Interviewer: What surface does the binder cover?

Designer: A stretch of helices and loops on a Streptomyces response regulator transcription factor, or possibly one domain of it, where exposed aromatic rings lie among charged side chains. The structures and binding effects here are model predictions, and experiments might disagree.

Interviewer: The target sequence is: MVEKIEIGAIDDDTMFLQSATAWFRTESEIRITTPAATVSAFLALSPPPGIVTLDLHLGDGSMPGDNVRRLTSAGPKVVVVTVLPETEWVWEVTEAGAEAYLKKPYGMEILGEAIRQVAAGDAPSISADQAFYLAMDDRPGRPYLYPREEEILRLVGDGLLHKDIAEIFNCAVSTVRTHLTNIRRKYSDVDRPFRRPTDYRDWARERDLDRRRLDPQGTIEPTDGTP

The starting minibinder, our first reference, is: SEELEEEVEEAFMELVDSLGVYPKEIDPVLNMYYRYLQHLVKNIPDDSPEEKIERYKRFSKRIKKYAKNLGKDFEKKLDEFDKRIIKIFS

Modelled complex:
Amino acid sequence: MVEKIEIGAIDDDTMFLQSATAWFRTESEIRITTPAATVSAFLALSPPPGIVTLDLHLGDGSMPGDNVRRLTSAGPKVVVVTVLPETEWVWEVTEAGAEAYLKKPYGMEILGEAIRQVAAGDAPSISADQAFYLAMDDRPGRPYLYPREEEILRLVGDGLLHKDIAEIFNCAVSTVRTHLTNIRRKYSDVDRPFRRPTDYRDWARERDLDRRRLDPQGTIEPTDGTP
Amino acid sequence: SEELEEEVEEAFMELVDSLGVYPKEIDPVLNMYYRYLQHLVKNIPDDSPEEKIERYKRFSKRIKKYAKNLGKDFEKKLDEFDKRIIKIFS
């Protein structure tokens, strides 16, 4: 016998609620029992389910961080969902106690997995890591590089020796090599390994072209540590 | 301020340097710390030093839950990093 995880869903989009309810009806482990358009309407139902999904922006003028705090204070664990992630809200809802932050286009299967992980209570949330990465990097197949890492990789692609790079950053050559080892691992993890010296040059050229497409005038501040 | 941003970034890169070659499981933790610190210094301009410190402490306590079992050396380095960040915000 499989016990179902009963959840609430707070969203002012009735089409989304209907679609999610229908989807989870065929799901063996999760059932939406408490759909609501507002946090107030959800909390008026007693007792609320222990897990609730919450749309980031409700049409009632309420603020996302306040909504999460109201829900967590009442007991439920909160999974935030949104059509369009906004970096300013990722941290506010996380500070307020949200267990996860997901894009709606990920689909109901990913949402279901996040709910199961929240219900289990033990693993690092895939949704926290995923939401953070996806909110901060919209170029699939590119790992996140810190500004120093990106600068080191670019200088290698420009043909500088590791010792010259170490002098620029006032660090040991072994530190530069360690960064490159970690960078190579990050790229290998996304099936873009660096194997030859020309791969570094090709990376630098590709990155330069991508910067020009996203900011041809050089007026948009780069995200995620681009110099 | 731009000086605060530079101090935080340098402290973060010192943490990363101290780890050497590290397993991929540490990536999400480092990424969350870095991006949260950027948020604190860039996007909350009116917070007092005390408010920044309180936000950082709550964040770090929560994230260390996810960093549990990634190694005692890493946990110790995060504890030292916390002290460094709190001093920068003071």
């Amino acid at each position: 016998m499989v016990e179902k995880i009963e959840i609430g869903a707070i969203d002012d989009d009735t089409m989304f609620l209907q679609s999610a309810t229908a989807w989870f009806r065929t799901e063996s482990e999760i059932r939406i029992t408490t759909p609501a358009a507002t946090v107030s309407a959800f909390l008026a139902l007693s007792p609320p389910p222990g897990i609730v999904t919450l749309d980031l922006h409700l049409g009632d003028g309420s603020m996302p961080g306040d909504n999460v705090r109201r829900l967590t204070s009442a007991g439920p664990k909160v999974v935030v969902v949104t059509v369009l992630p906004e970096t300013e809200w990722v941290w506010e809802v996380t500070e307020a106690g949200a267990e996860a932050y997901l894009k709606k286009p990920y689909g109901m299967e990913i949402l279901g997995e996040a709910i199961r992980q929240v219900a289990a209570g033990d693993a690092p949330s895939i949704s926290a890591d995923q939401a953070f990465y996806l909110a901060m990097d919209d170029r699939p197949g590119r790992p996140y590089l810190y500004p120093r890492e990106e600068e080191i990789l670019r200088l290698v692609g420009d043909g500088l020796l590791h010792k010259d790079i170490a002098e620029i950053f006032n660090c040991a050559v072994s530190t530069v090599r360690t960064h490159l080892t970690n960078i190579r691992r990050k790229y290998s993890d996304v099936d873009r390994p660096f194997r030859r010296p020309t791969d570094y040059r090709d990376w630098a050229r590709e990155r330069d072209l991508d910067r020009r497409r996203l900011d041809p005038q050089g007026t948009i501040e780069p995200t995620d540590g681009t110099p | 301020s731009e000086e605060l941003e530079e101090e935080v970034e340098e402290a973060f890169m010192e943490l990363v340097d101290s780890l050497g070659v590290y397993p991929k499981e540490i990536d999400p933790v480092l990424n969350m710390y870095y991006r949260y610190l950027q948020h604190l210094v860039k996007n909350i301009p009116d917070d007092s030093p005390e408010e920044k410190i309180e936000r950082y402490k709550r964040f770090s306590k929560r994230i260390k839950k996810y960093a549990k079992n990634l190694g005692k050396d890493f946990e110790k380095k995060l504890d030292e990093f916390d002290k460094r960040i709190i001093k920068i915000f003071s």

What do K24Q and Y36F do to the binder?

Designer: They are predicted to be severely damaging. Lys24 originally rests against target Arg185, while Tyr36 meets target Trp91 and hydrogen-bonds to Glu95. Phenylalanine lacks the hydroxyl for that bond, but no reliable pose emerges, so the cause stays uncertain.

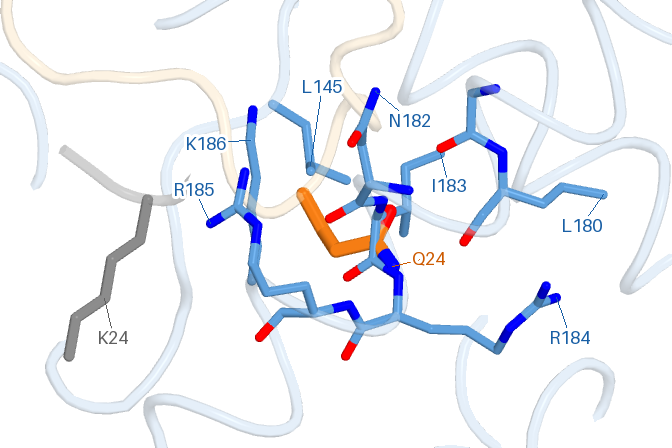
K24Q laid onto the earlier pose near target Arg185, with the old side chain gray, the new orange and target residues blue. Throughout, dashed lines are the polar contacts of just the one model drawn; the text counts only contacts that most of the models share.

Interviewer: And Y36R with F59Y?

Designer: The pair is predicted to be tolerated, without gain, so the reference stays. The binder shifts: Arg36 only grazes target Trp91, and Tyr59 loses the contact phenylalanine had with it. The contacts don't explain why this costs so little.

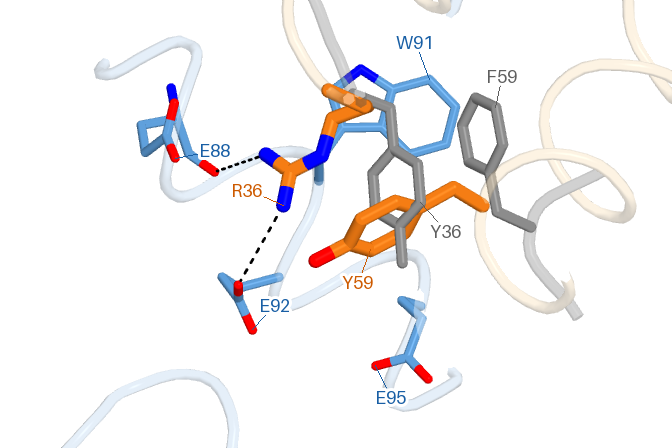
Y36R and F59Y beside target Trp91 and Glu95.

Interviewer: What about D17E and N31Q?

Designer: These are predicted to be advantageous, and become the reference. Each adds a methylene. On helix 1, Glu17 keeps aspartate's contacts with target Thr175 and His179 and adds a salt bridge to Arg148. On helix 2, Gln31 retains the backbone hydrogen bond with target Tyr146 and now lies against Met136, Tyr144 and Tyr146. Longer reach plausibly helps, though the pose also moves and binder Tyr36 loses its hydrogen bond.

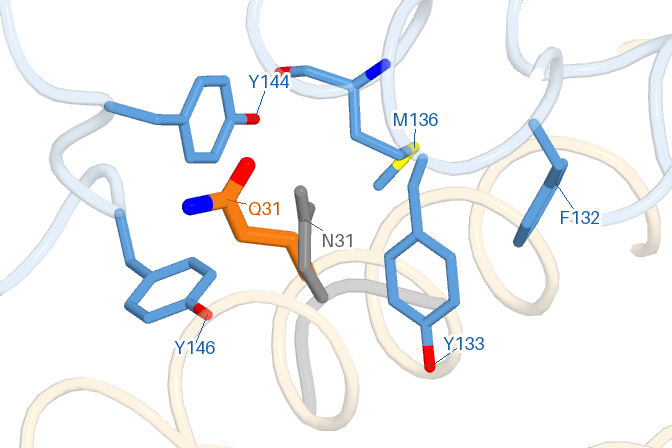
N31Q among target Met136, Tyr144 and Tyr146.

Interviewer: How do F12V, Y36H and R58G fare?

Designer: The prediction is that they are damaging. His36 still meets target Trp91, but Val12 loses phenylalanine's contact with target Tyr146, and Gly58 gives up a salt bridge to target Glu95. Glycine may also loosen helix 3.

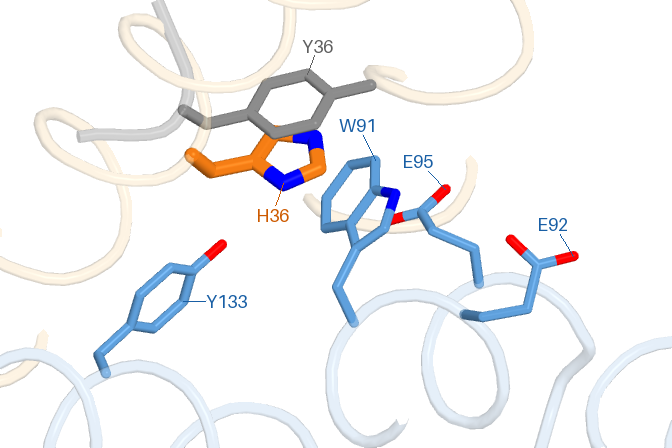
Y36H near target Trp91 and Glu95.

Interviewer: Then E9S and H39Y?

Designer: This round is predicted to be damaging too. Ser9 loses glutamate's contact with target Pro147. His39 sat against target Glu88, Trp89 and Glu92, hydrogen-bonding to the last, whereas Tyr39 only brushes Glu92 in a shifted pose. Either loss could matter.

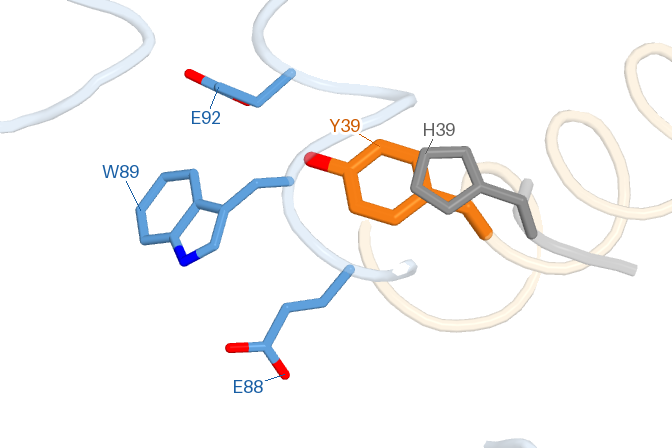
H39Y beside target Glu88, Trp89 and Glu92.

Interviewer: What comes of E14D, I44K and R62Q?

Designer: Together they are predicted to be advantageous, and all enter the reference. Neither Asp14 nor Lys44 holds a steady target contact. Arg62 engaged target Trp91 and Asp129; Gln62 instead settles against Thr94 and Gly97, hydrogen-bonding to the backbone of Gly97 and Ala98. A neutral amide may suit that exposed backbone. As the pose adjusts, binder Met32 and Arg35 reach target Trp91, and binder Tyr36 regains its bond to target Glu95.

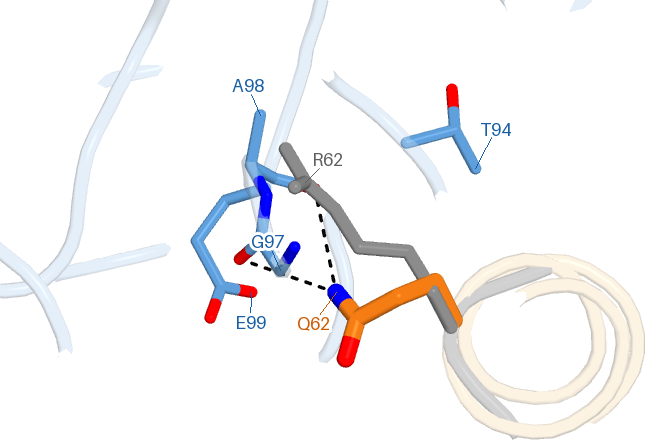
R62Q near target Thr94, Gly97 and Ala98, with the old binder laid onto the new pose.

Interviewer: And V21I, R58L and F59I?

Designer: That combination is predicted to be damaging. Ile21 still touches target Thr181, and Ile59 keeps target Trp91 and Thr94 while adding Glu95. But Leu58 scarcely reaches that glutamate, where arginine lay, and binder Gln62 loses its backbone bonds. An oily side chain is probably a poor neighbor for the carboxylate.

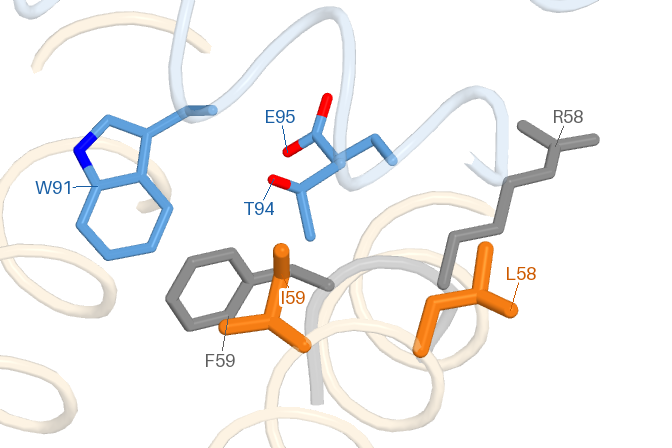
F59I and R58L facing target Trp91, Thr94 and Glu95.

Interviewer: What happens with F12L and Y36F?

Designer: Heavy damage is predicted. Leu12 preserves the contact with target Tyr146. Phe36 stays on target Trp91 but loses Glu95, and binder Tyr66 lets go of target Glu99 and Pro124. The missing hydroxyl is a suspect, though earlier designs manage without that bond.

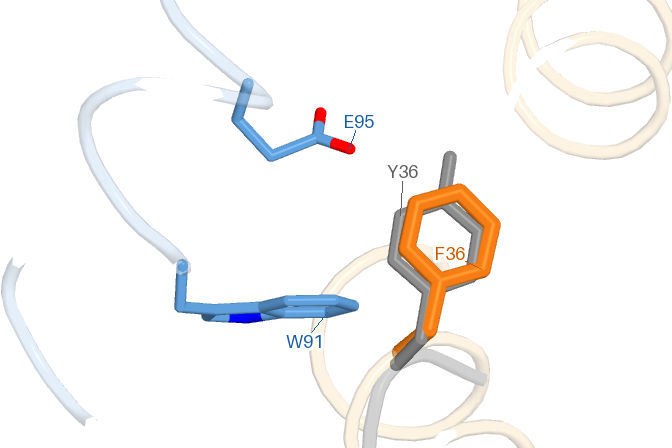
Y36F by target Trp91 and Glu95, with the old binder laid onto the new pose.

Interviewer: How about Y22N and Y66E?

Designer: They are predicted to be very damaging, leaving no trustworthy pose. In the reference, Tyr22 lies against target Asn182, while Tyr66 covers target Pro124 and Phe132 and bonds to the Glu99 backbone. Both rings go, and Glu66 may be repelled by nearby acids.

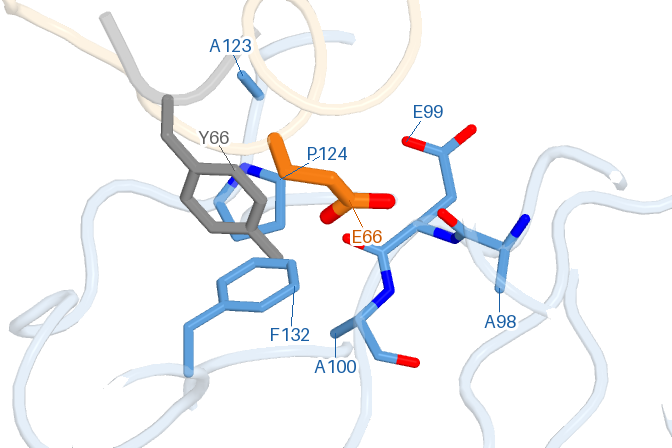
Y66E laid onto the earlier pose near target Glu99, Pro124 and Phe132.

Interviewer: And G20R, Y22T and K24F?

Designer: Predicted to be strongly damaging. The binder loop keeps its backbone bonds to target Asn182 and Arg185, but Thr22 loses tyrosine's packing on Asn182, and Phe24 has only a glancing hold where lysine met Arg185. Backbone bonds alone seem insufficient.

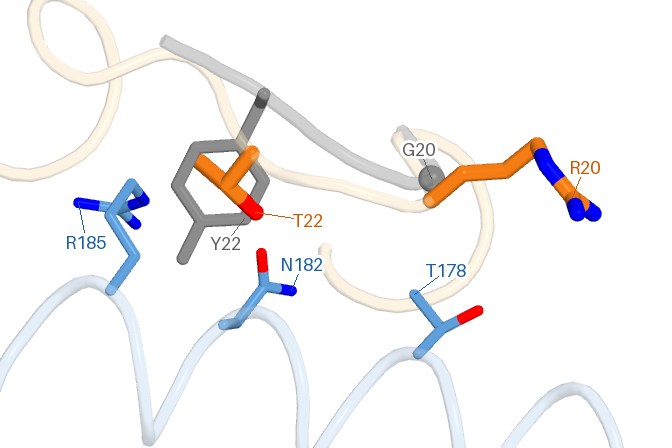
Y22T and G20R near target Asn182 and Arg185, with the old binder laid onto the new pose.

Interviewer: What of V21F, L30Y and Q62E?

Designer: The set is predicted to be damaging. Phe21 keeps target Thr181, and Tyr30, like leucine, hardly reaches target Tyr146. Glu62 leaves target Thr94, Gly97 and Ala98 for Ala128, perhaps because a carboxylate cannot donate hydrogen bonds as an amide does.

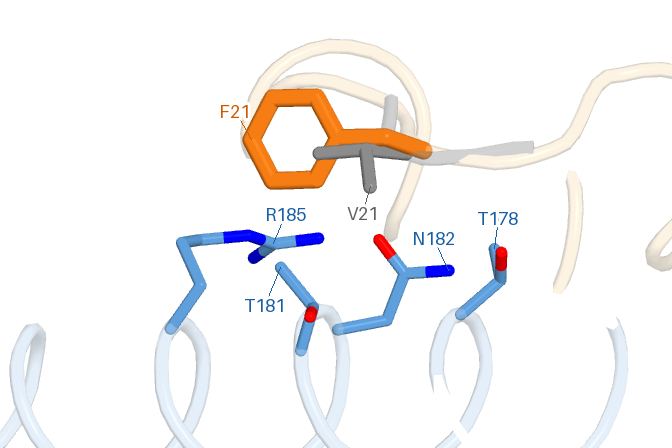
V21F near target Thr181, with the old binder laid onto the new pose.

Interviewer: Next, E17Y, D27W and P28V?

Designer: These are predicted to be badly damaging, with no dependable pose. They remove the acids that paired with target Arg148 and Arg185, and the proline against target Tyr133. Lost charge pairing and added bulk are both plausible causes.

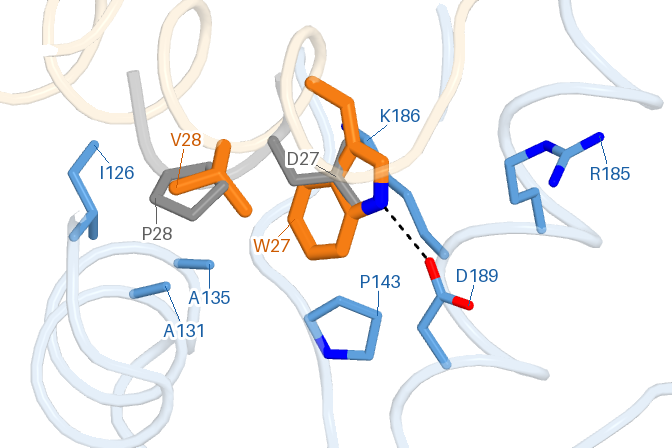
D27W and P28V with target Ile126, Arg185 and Asp189.

Interviewer: And K24Y with Y66F?

Designer: Both together are predicted to be tolerated, leaving the reference unchanged. Tyr24 takes over lysine's place against target Arg185. Phe66 keeps target Pro124 but loses Phe132 and the Glu99 backbone bond. A new bond from binder Arg58 to the target Glu95 backbone may compensate.

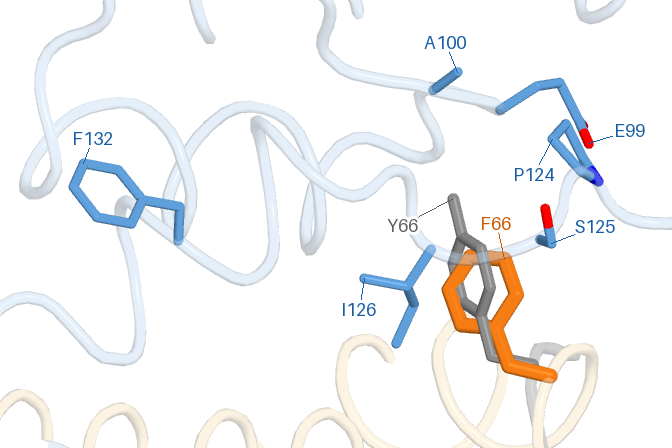
Y66F beside target Glu99, Pro124 and Phe132.

Interviewer: What do Y22A, M32V and Y36V do?

Designer: They are predicted to be deeply damaging. Ala22 keeps only the backbone bonds. Val32 retains target Phe132 but loses Trp91 and Met136, and Val36 loses both target Trp91 and Glu95. These side chains are probably too short to fill the interface.

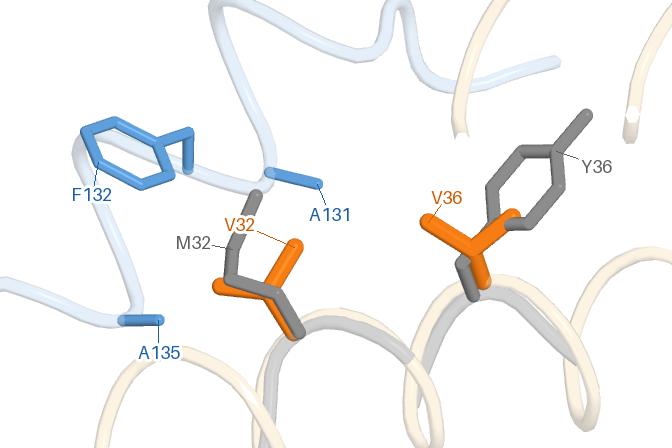
M32V and Y36V with target Phe132 and Ala135, the old binder laid onto the new pose.

Interviewer: And V21E with Q31N?

Designer: The predicted effect is neutral, so the reference stands. Glu21 touches target Thr181 as valine did. Asn31 gives up packing on target Tyr133, Tyr144 and Tyr146, but keeps the backbone bond and gains another hydrogen bond to Tyr146. Either amide seems workable.

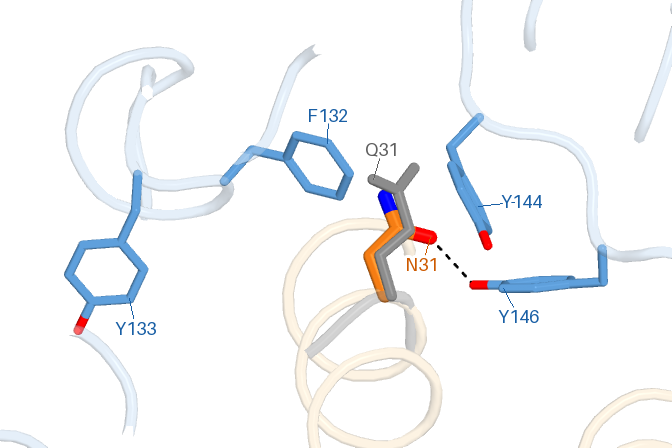
Q31N among target Tyr133, Tyr144 and Tyr146.

Interviewer: What about E10G and K68E?

Designer: This pair is predicted to be damaging. Position 68 has no steady target contact either way, while Gly10 forfeits a salt bridge to target Arg148 and may weaken helix 1, making it the likelier cause.

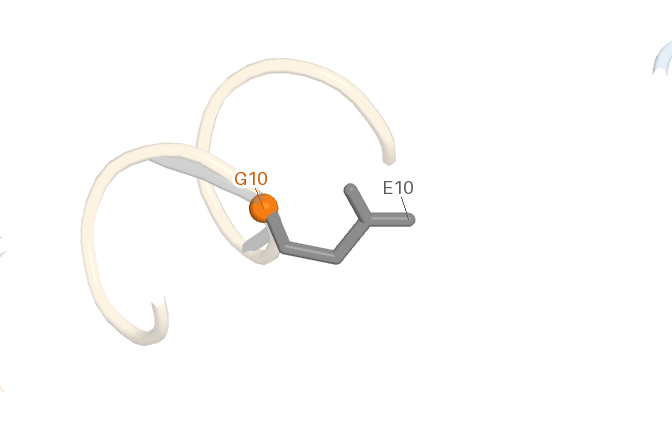
E10G with the old binder laid onto the new pose and no target residue close enough to draw.

Interviewer: And H39Y with Y66K?

Designer: They are predicted to be advantageous, giving a new reference. Tyr39 keeps histidine's current contact with target Trp91 and adds a hydrogen bond to Glu92. Lys66 trades ring packing on target Pro124 and Phe132 for Ile126, bonds to the Glu99 and Pro124 backbones, and forms a salt bridge with Asp129. Its flexible, positive side chain seems suited to this acidic spot, although binder Gln62 loses its backbone bonds. H39Y appeared in a damaging round earlier, so its value may depend on context.

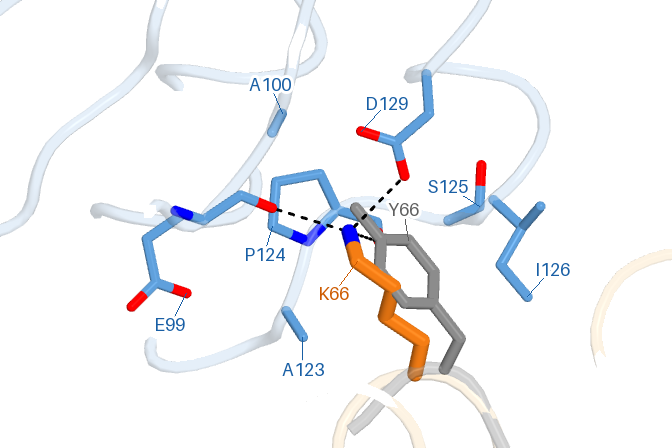
Y66K among target Glu99, Pro124, Ile126 and Asp129.

Interviewer: How do E17L and F59Y fare?

Designer: Damage is predicted. Tyr59 keeps target Trp91 and Thr94 and adds Glu95. Leu17 still lies against target Thr175 and His179, but loses the His179 hydrogen bond and Arg148 salt bridge, suggesting that glutamate's charge matters.

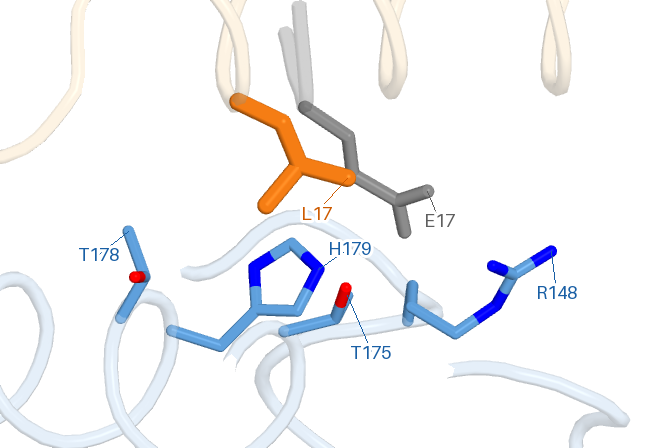
E17L near target Arg148, Thr175 and His179.

Interviewer: Which design is best overall?

Designer: The one carrying E14D, D17E, N31Q, H39Y, I44K, R62Q and Y66K. It is predicted to bind far better than the start, with a confidently modelled interface.

Its sequence is: SEELEEEVEEAFMDLVESLGVYPKEIDPVLQMYYRYLQYLVKNKPDDSPEEKIERYKRFSKQIKKKAKNLGKDFEKKLDEFDKRIIKIFS

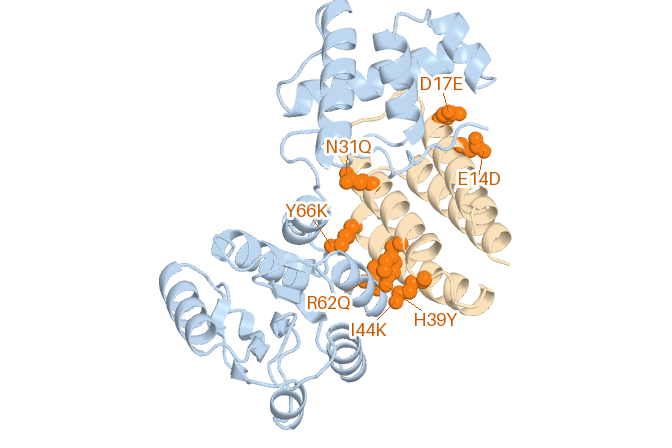
The final complex, target pale blue and binder pale orange, with side chains that differ from the start as orange spheres.

Interviewer: What does this target want from a binder?

Designer: The predictions favor acids at binder positions 10, 17 and 27, facing target Arg148 and Arg185, and bases at 55, 58 and 66, facing target Glu92, Glu95 and Asp129. They favor aromatic rings at 36, 39 and 59 around target Trp91, methionine at 32, tyrosine at 22 against target Asn182, and amides at 31 and 62 near target backbone. Substitutions came in groups, so individual preferences are inferred. The changes to avoid are shrinking 22, 32 or 36, phenylalanine at 36, acids at 62 or 66, and glycine or hydrophobic residues in place of salt bridges.